# Fitting a nanobody to a Gnk2-homologous domain

The target is a Gnk2-homologous domain of cysteine-rich receptor-like protein kinase 2 from Arabidopsis thaliana, and the binder is a 116-residue nanobody.

Target sequence: KGPEDSIVCGNTTRKNKTFGDAVRQGLRNAVTEASGTGGYARASAKAGESESESAFVLANCWRTLSPDSCKQCLENASASVVKGCLPWSEGRALHTGCFLRYSDQDF

Starting nanobody: QLQLVESGGGLVQAGGSLRLSCTASGSADLMGWFRQGPGKEREFVAVIDVEDGRTYYVDSVKGRFTISRDNAKNTLYLQMNSLKSEDTAVYYCAAQIFSGGYSEYWGKGTRVTVSS

Computed backbone of the complex, before any changes:
Amino acid sequence: KGPEDSIVCGNTTRKNKTFGDAVRQGLRNAVTEASGTGGYARASAKAGESESESAFVLANCWRTLSPDSCKQCLENASASVVKGCLPWSEGRALHTGCFLRYSDQDF
Amino acid sequence: QLQLVESGGGLVQAGGSLRLSCTASGSADLMGWFRQGPGKEREFVAVIDVEDGRTYYVDSVKGRFTISRDNAKNTLYLQMNSLKSEDTAVYYCAAQIFSGGYSEYWGKGTRVTVSS
């Protein structure tokens, strides 16, 4: 699956398992918060004690989505960015009605 | 406050084309087109990520509609080809800004009617 339809990845890799785990945790947190209320959330998760091992995420739904549709859109987008972009240090997914981003830099 | 003004709507025969424009008063992170057909809720049509130029479309318009943006003019476009009667709707330009907190803005819409 090409990234041209839904994902764009960074150009630097973070191959350690700790960063990947932080990305997954940050995405779970952001998806839960955004889909629960408001349609928008930022989250972070630590991969260790240094900032270079932290993951920063953003999750967002357009307000035309119901809470259930927002959750499903963000879960699908989260799965696609994890599968398509890790171990890259940046990943962005653009889906029908929602947007997700993770990065190793605060944005 | 970001202002969005659509133009380019009109009456067109099935199979025809129209190009919609949306002039924005400033920059945004995501910009997109939505539409509301008669008796229907507003639905997603297409979105562009302003930073990287990536686009995404609802399945029903893939291959027929193209979203694009002129960064210098802060203008969003929707090229609509091979129009069908089910494309009849009021088309809305929308934008999201993530910096400085989340904001979402909408235009007033432009009407597209596709006749057989």

Numbering runs sequentially along each chain, without an antibody scheme. At the site, the target's strands present hydrophobic Val8, Leu58, Leu94 and Phe99 alongside Tyr40, Asn60 and several arginines, while a loop supplies Trp62, Arg63 and Thr64.

All structures and binding effects here are computed, and only experiments could confirm them. Each variant is made from, and compared with, the best design so far, called the parent.

## The strands and the Trp62 loop

Problem: Is the E51R/T55L/Y56F/E104Y variant a poorer binder than the starting design?

Solution: Yes, it is predicted to be far poorer. In the parent, binder Glu51 and Glu104 form salt bridges with target Arg92 and Arg63, respectively. Removing both acids is a plausible cause, but the variant has no reliable pose to inspect. The starting design stays.

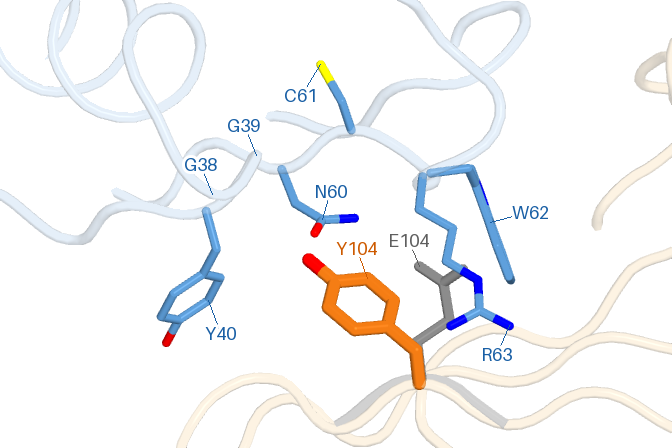
E104Y is laid onto the parent's pose near target Trp62 and Arg63, with the old side chain gray, the new one orange and target residues blue. Throughout, dashed lines are the polar contacts of just the one model drawn; the text goes by what most predictions agree on, which may be fewer bonds.

Problem: I need a binder at least as good as the parent. Does F98L/Y102Q clear that bar?

Solution: Yes, it is predicted to surpass it, and it becomes the parent. Binder Leu98 keeps the phenylalanine's packing against target Leu58, Asn60 and Phe99, adding packing and a backbone hydrogen bond with Tyr40. Where binder Tyr102 only rested against target Tyr40 and Asn60, Gln102 hydrogen-bonds to Asn60 and the Cys61 backbone. An amide seems well suited to these polar groups, though either mutation could supply the gain.

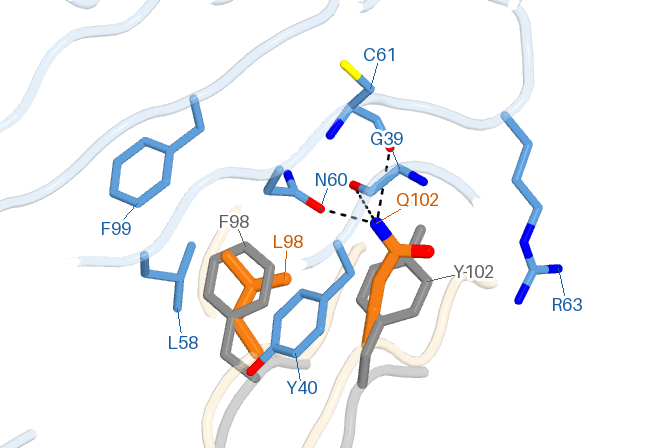
F98L/Y102Q is shown with target Tyr40, Leu58, Asn60, Cys61 and Phe99.

Problem: True or false: D49Y/A95L/Q96I/Q102L makes the nanobody a weaker binder.

Solution: True, its predicted binding is much weaker, and no dependable pose emerges. Hydrocarbon side chains cannot reproduce the hydrogen bonds from binder Gln96 and Gln102 to target Asn60, which may explain part of the loss.

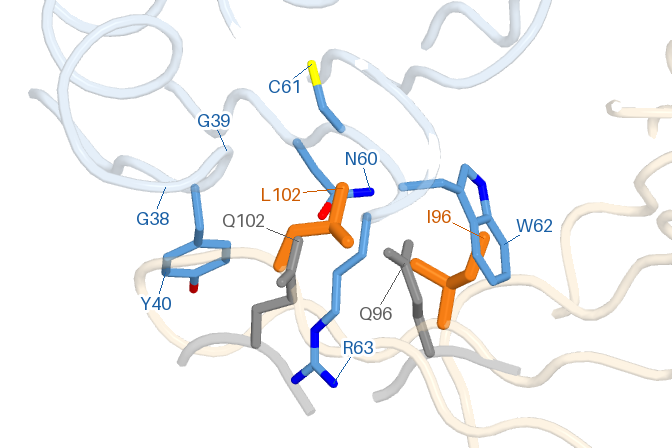
Q96I/Q102L is overlaid on the parent's pose beside target Tyr40, Asn60 and Trp62.

Problem: Does the E51D/G101P variant hold on to the target more tightly?

Solution: Seemingly not; its modelled grip loosens. The shorter Asp51 of the binder loses the salt bridge to target Arg92. Binder Gly101's backbone hydrogen bond to target Tyr40 also goes, although neighboring Gly100 picks one up. Reduced reach or proline's rigidity could be responsible.

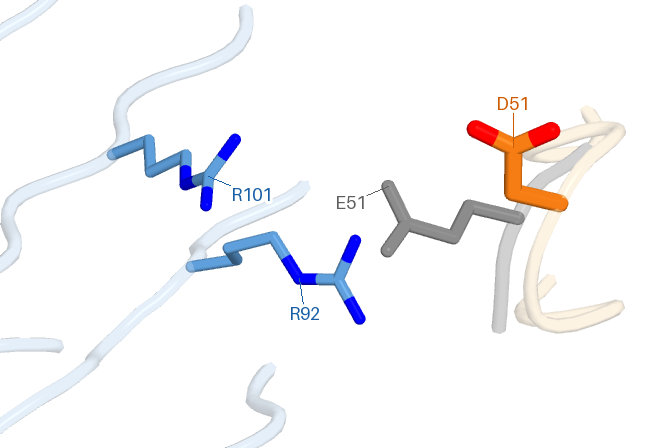
E51D is shown with target Arg92 and Arg101.

## Around target Asn60 and Phe99

Problem: Is D49G/Y56N/A94V/L98N a poorer binder than the parent?

Solution: Yes, far poorer by prediction. In the parent, binder Tyr56 lies against target Ser6, Leu94, His95 and Thr96, while binder Leu98 covers target Leu58 and Phe99. Small, polar asparagines probably cover these surfaces badly, but the variant's pose is uncertain and the other mutations may contribute.

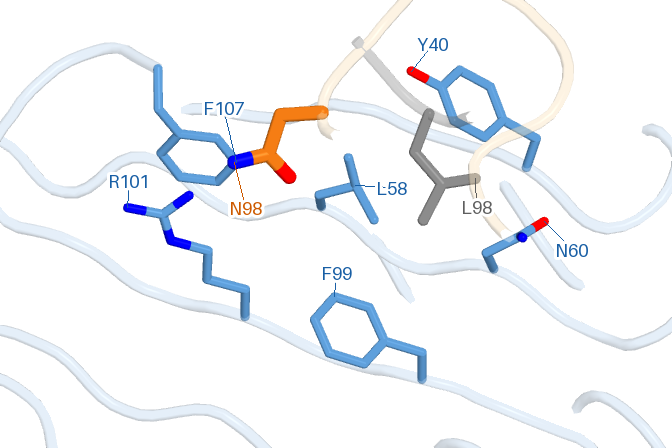
L98N appears among target Tyr40, Leu58, Asn60 and Phe99.

Problem: Does Q96L give a binder at least as good as the parent?

Solution: No, its computed binding falls short. Binder Leu96 still touches target Asn60 and Trp62 but cannot make glutamine's hydrogen bond to Asn60. The bonds from binder Leu98 to target Tyr40 and from binder Gln102 to target Cys61 disappear too, suggesting that Gln96 helps position the surrounding loop.

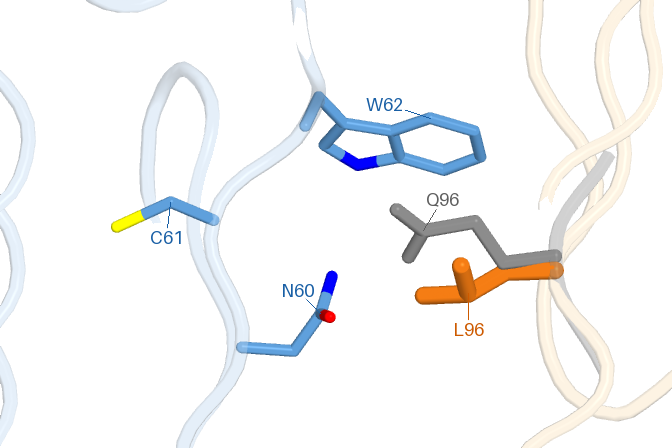
Q96L is shown beside target Asn60, Cys61 and Trp62.

Problem: True or false: L30W/Y56P/L98S/E104Y weakens binding.

Solution: True, predicted binding drops sharply. The mutations put a bulky ring where binder Leu30 meets target Trp62 and Phe99, shrink two packing side chains, and remove the acid beside target Arg63. Without a trustworthy pose, these effects cannot be separated.

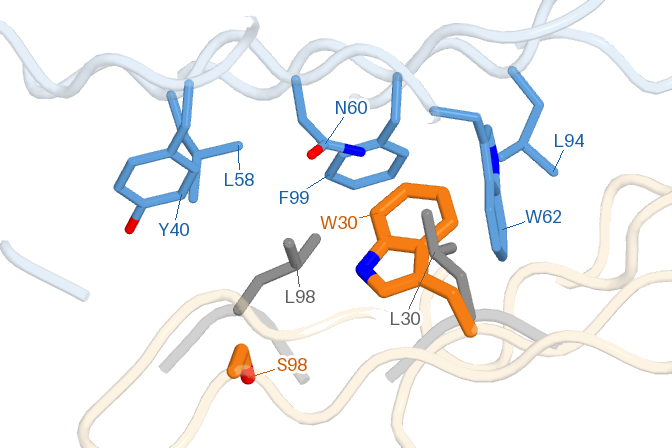
L30W/L98S is laid onto the parent's pose near target Leu58, Trp62, Leu94 and Phe99.

## The target's N-terminal segment

Problem: Does R54A/E104K hold the target more tightly?

Solution: Seemingly not; its predicted grip is far looser, and its placement is unclear. Alanine cannot keep binder Arg54's salt bridge to target Asp5 and offers less to pack against Val8. Binder Lys104 would also bring a positive charge toward target Arg63, where repulsion is plausible.

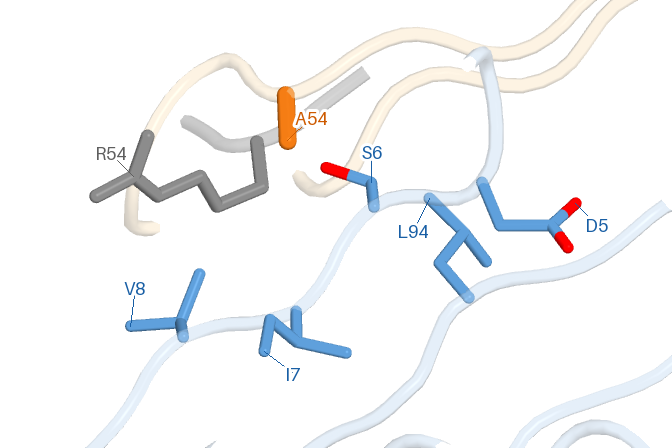
R54A is shown with target Asp5, Ser6, Ile7 and Val8.

Problem: Is the R54M variant a poorer binder than the parent?

Solution: No, it is predicted to be better, and it is carried forward. Binder Met54 gives up the salt bridge to target Asp5 but extends its packing from Val8 to Ser6, Ile7, Arg92, Ala93 and Leu94. A flexible, nonpolar side chain settling against these strands appears to be worth more than the charge pair.

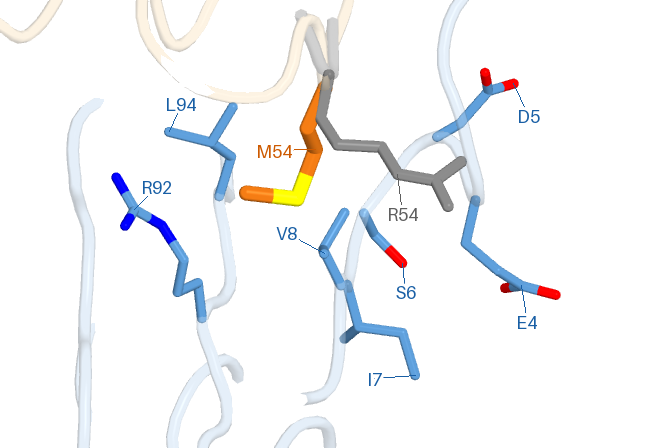
R54M appears with target Asp5, Ile7, Val8, Arg92 and Leu94.

## Beside target Tyr40 and Arg42

Problem: I need to match the new parent at least. Does L30F/Q102L clear that bar?

Solution: No, it is predicted to fall short. Binder Leu102 still leans on target Tyr40 but loses the hydrogen bonds to Asn60 and Cys61. Binder Phe30 trades target Trp62 for Leu94, and binder Leu98 loses its packing with target Tyr40 and its bond to Arg42. The missing amide is a likely contributor, though it is not tested alone.

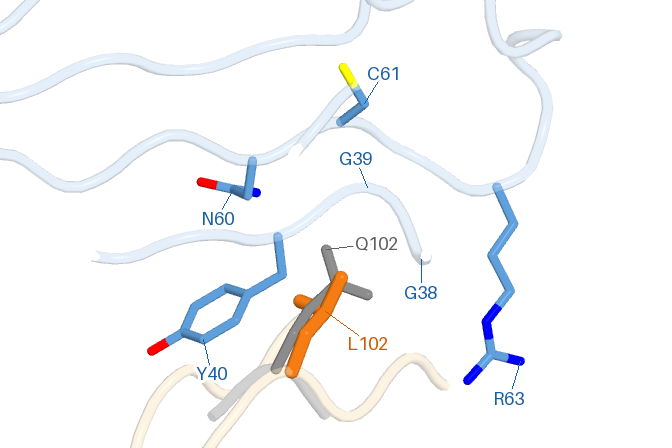
Q102L is shown near target Tyr40, Asn60 and Cys61.

Problem: True or false: S99R makes the nanobody a weaker binder.

Solution: False; its computed binding barely shifts. Whether serine or arginine, binder residue 99 only grazes target Arg42, so the longer side chain finds no new partner. The parent is unchanged.

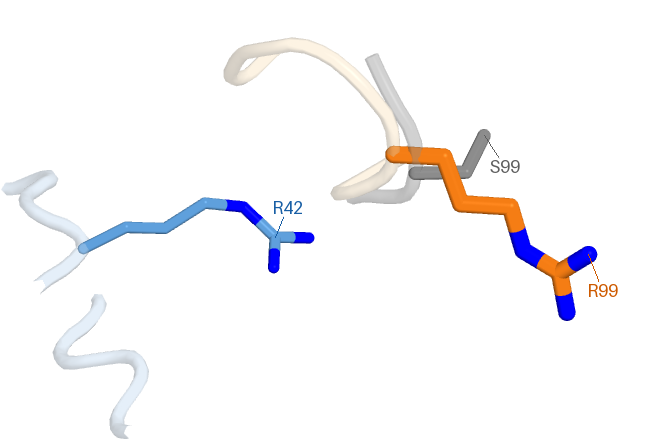
S99R is shown beside target Arg42.

Problem: Does D49N/M54R/L98F/Q102Y grip the target more tightly?

Solution: Seemingly not; the modelled hold weakens. Three of these mutations restore starting residues, giving up binder Met54's broad packing and Gln102's hydrogen bonds, so the loss agrees with the earlier gains. In addition, neutral Asn49 in the binder cannot keep the salt bridge to target Arg92.

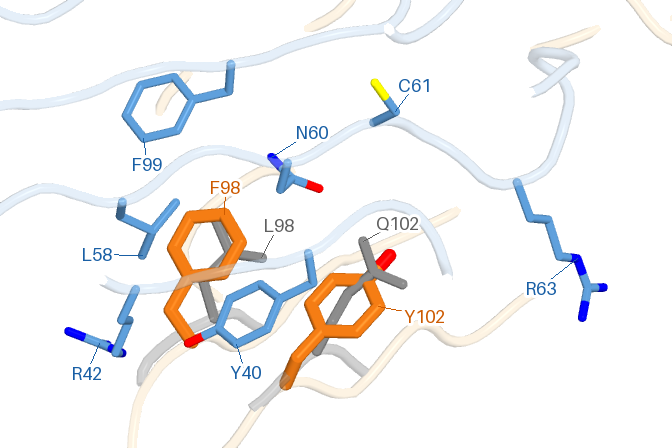
L98F/Q102Y appears with target Tyr40, Arg42, Leu58, Asn60 and Phe99.

Problem: Is L98Q a poorer binder than the parent?

Solution: Yes, it is expected to bind less well. Binder Gln98 keeps the backbone hydrogen bonds to target Tyr40 and Arg42 and still touches Leu58 and Phe99, but no longer packs against Tyr40 or Asn60. With those bonds intact, the result suggests that this largely hydrophobic patch prefers a nonpolar side chain.

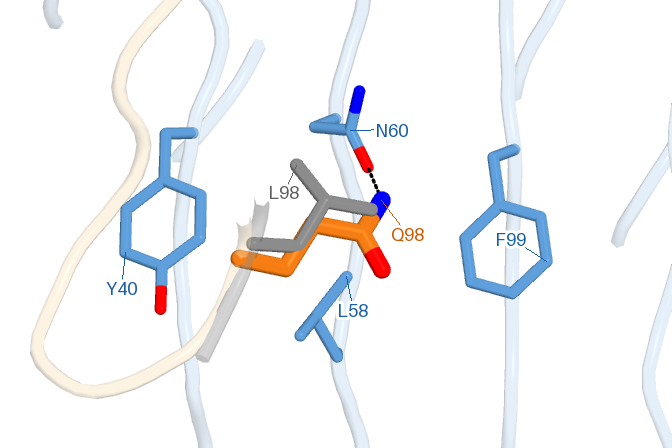
L98Q is shown among target Tyr40, Leu58, Asn60 and Phe99.

## Target Arg63, Arg92 and their neighbors

Problem: Does V47L/E104T meet the standard set by the parent?

Solution: No, its predicted binding falls far short. Binder Thr104 still touches target Trp62 but loses glutamate's packing against Arg63 and the hydrogen bond to its backbone. Binder Leu47 now reaches target Trp62, while binder Leu30 loses contact with it. Either the release of target Arg63 or the repacking around that tryptophan could be costly.

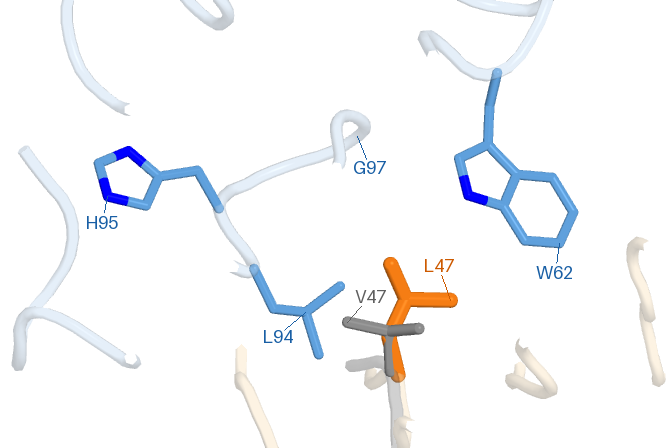
V47L is shown with target Trp62, Leu94 and His95.

Problem: True or false: G53E/E104K weakens binding.

Solution: True, it is computed to be much weaker, with no reliable pose. Binder Gly53 has no lasting target contact, so suspicion falls on the charge reversal beside target Arg63. Replacing a glycine can also strain a loop, however.

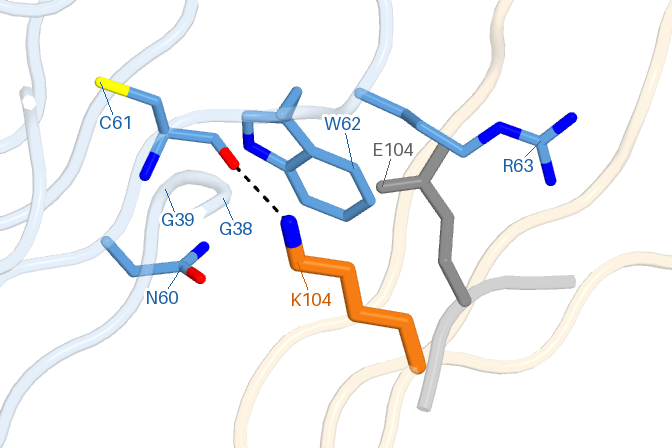
E104K appears beside target Trp62 and Arg63.

Problem: Does D49F/S99R/G101R/S103T hold on to the target more tightly?

Solution: Seemingly yes; predicted binding improves, and this becomes the parent. Binder Phe49 replaces a salt bridge to target Arg92 with packing against Arg92 and Phe99, both reasonable partners for an aromatic ring. Binder Arg99 makes backbone hydrogen bonds to target Tyr40 and Arg42, although binder Leu98 loses its own to that tyrosine. Binder Glu51 gains a salt bridge to target Arg101.

The binder's new Arg101 and Thr103 only brush the target. S99R alone made little difference, so the gain presumably needs one or more of the other mutations.

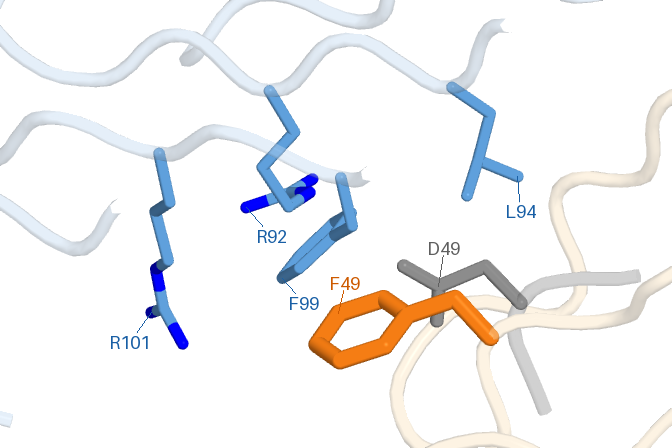
D49F is shown with target Arg92, Leu94, Phe99 and Arg101.

Problem: Is the E104D variant a poorer binder than this parent?

Solution: Yes, it is predicted to be poorer. The local contacts do not explain it, since binder Asp104 keeps them and even adds a salt bridge to target Arg63. Farther away, binder Arg99 loses its backbone bonds to target Tyr40 and Arg42, while binder Leu98 swaps packing with that tyrosine for a hydrogen bond. The shorter acid may shift the loop as it reaches its partner.

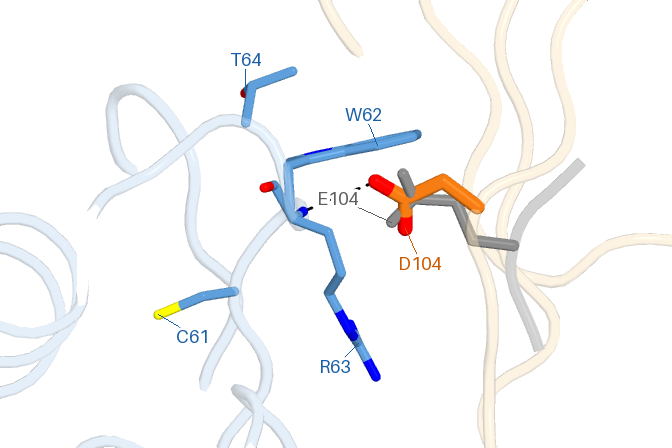
E104D appears near target Trp62, Arg63 and Thr64.

Problem: I need a binder no worse than the parent. Does F49H/Y56F qualify?

Solution: Yes, it roughly matches the parent in predicted binding, without replacing it. Binder His49 still lies against target Arg92 and Phe99, and binder Phe56 keeps tyrosine's contacts while adding target Glu4. Both positions retain a flat ring, which may be why the exchange is tolerated.

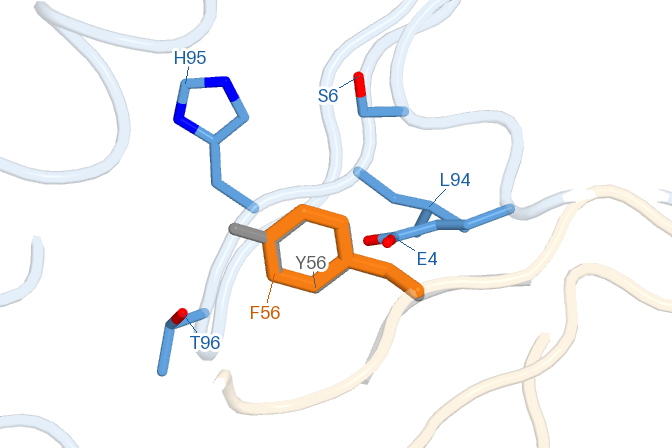
Y56F is shown with target Glu4, Ser6, Leu94, His95 and Thr96.

Problem: True or false: E51A/E104Y makes the nanobody a weaker binder.

Solution: True, it is predicted to be far weaker and cannot be placed with confidence. Alanine cannot form binder Glu51's salt bridge to target Arg101, and tyrosine puts a bulky neutral ring where binder Glu104 fits against target Trp62 and Arg63. Either could account for the drop.

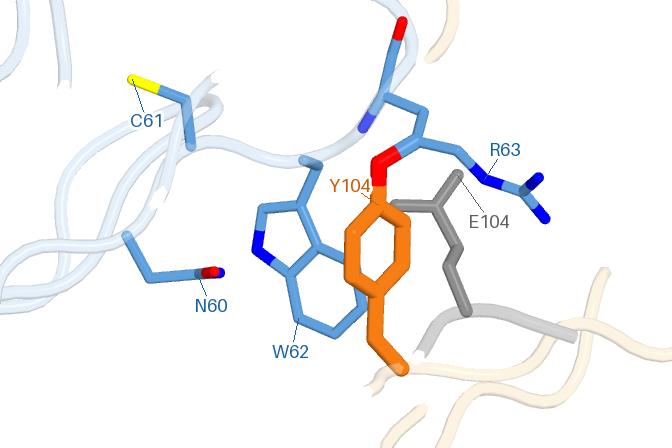
E104Y is shown beside target Asn60, Cys61, Trp62 and Arg63.

## The whole interface

The best design carries D49F/R54M/F98L/S99R/G101R/Y102Q/S103T. It is predicted to bind far better than the starting nanobody, and its interface is modelled with confidence.

Final sequence: QLQLVESGGGLVQAGGSLRLSCTASGSADLMGWFRQGPGKEREFVAVIFVEDGMTYYVDSVKGRFTISRDNAKNTLYLQMNSLKSEDTAVYYCAAQILRGRQTEYWGKGTRVTVSS

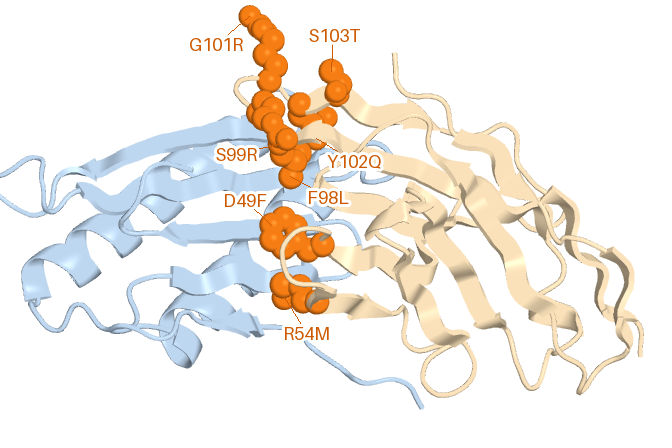
The final complex has the target in pale blue and the binder in pale orange, with side chains that differ from the start as orange spheres.

Over the target's strands, the predictions favor nonpolar packing: methionine at binder position 54 against target Ile7, Val8 and Leu94, and leucine at binder position 98 against target Tyr40, Leu58 and Phe99. Single mutations support both choices. Rings appear to suit binder positions 49 and 56, with some freedom in which ring, though that evidence comes from combined mutations.

Along target Asn60 to Arg63, they favor polar side chains of suitable length: glutamine at binder position 96, probably glutamine at 102, and glutamate at 104. Every variant replacing Glu104 fares worse, although only the aspartate is tested alone. Binder Glu51 and Asp52 pair with target Arg101 and Arg92, respectively, and the unmutated binder residues Phe34 and Trp106 pack against the target's Trp62 loop.

The predictions argue against swapping the two glutamines for hydrocarbons, making position 98 polar, and shortening, neutralizing or reversing the acids at 51 and 104. They also caution against judging a mutation by its salt bridges alone, since R54M loses one and improves predicted binding, while E104D gains one and weakens it.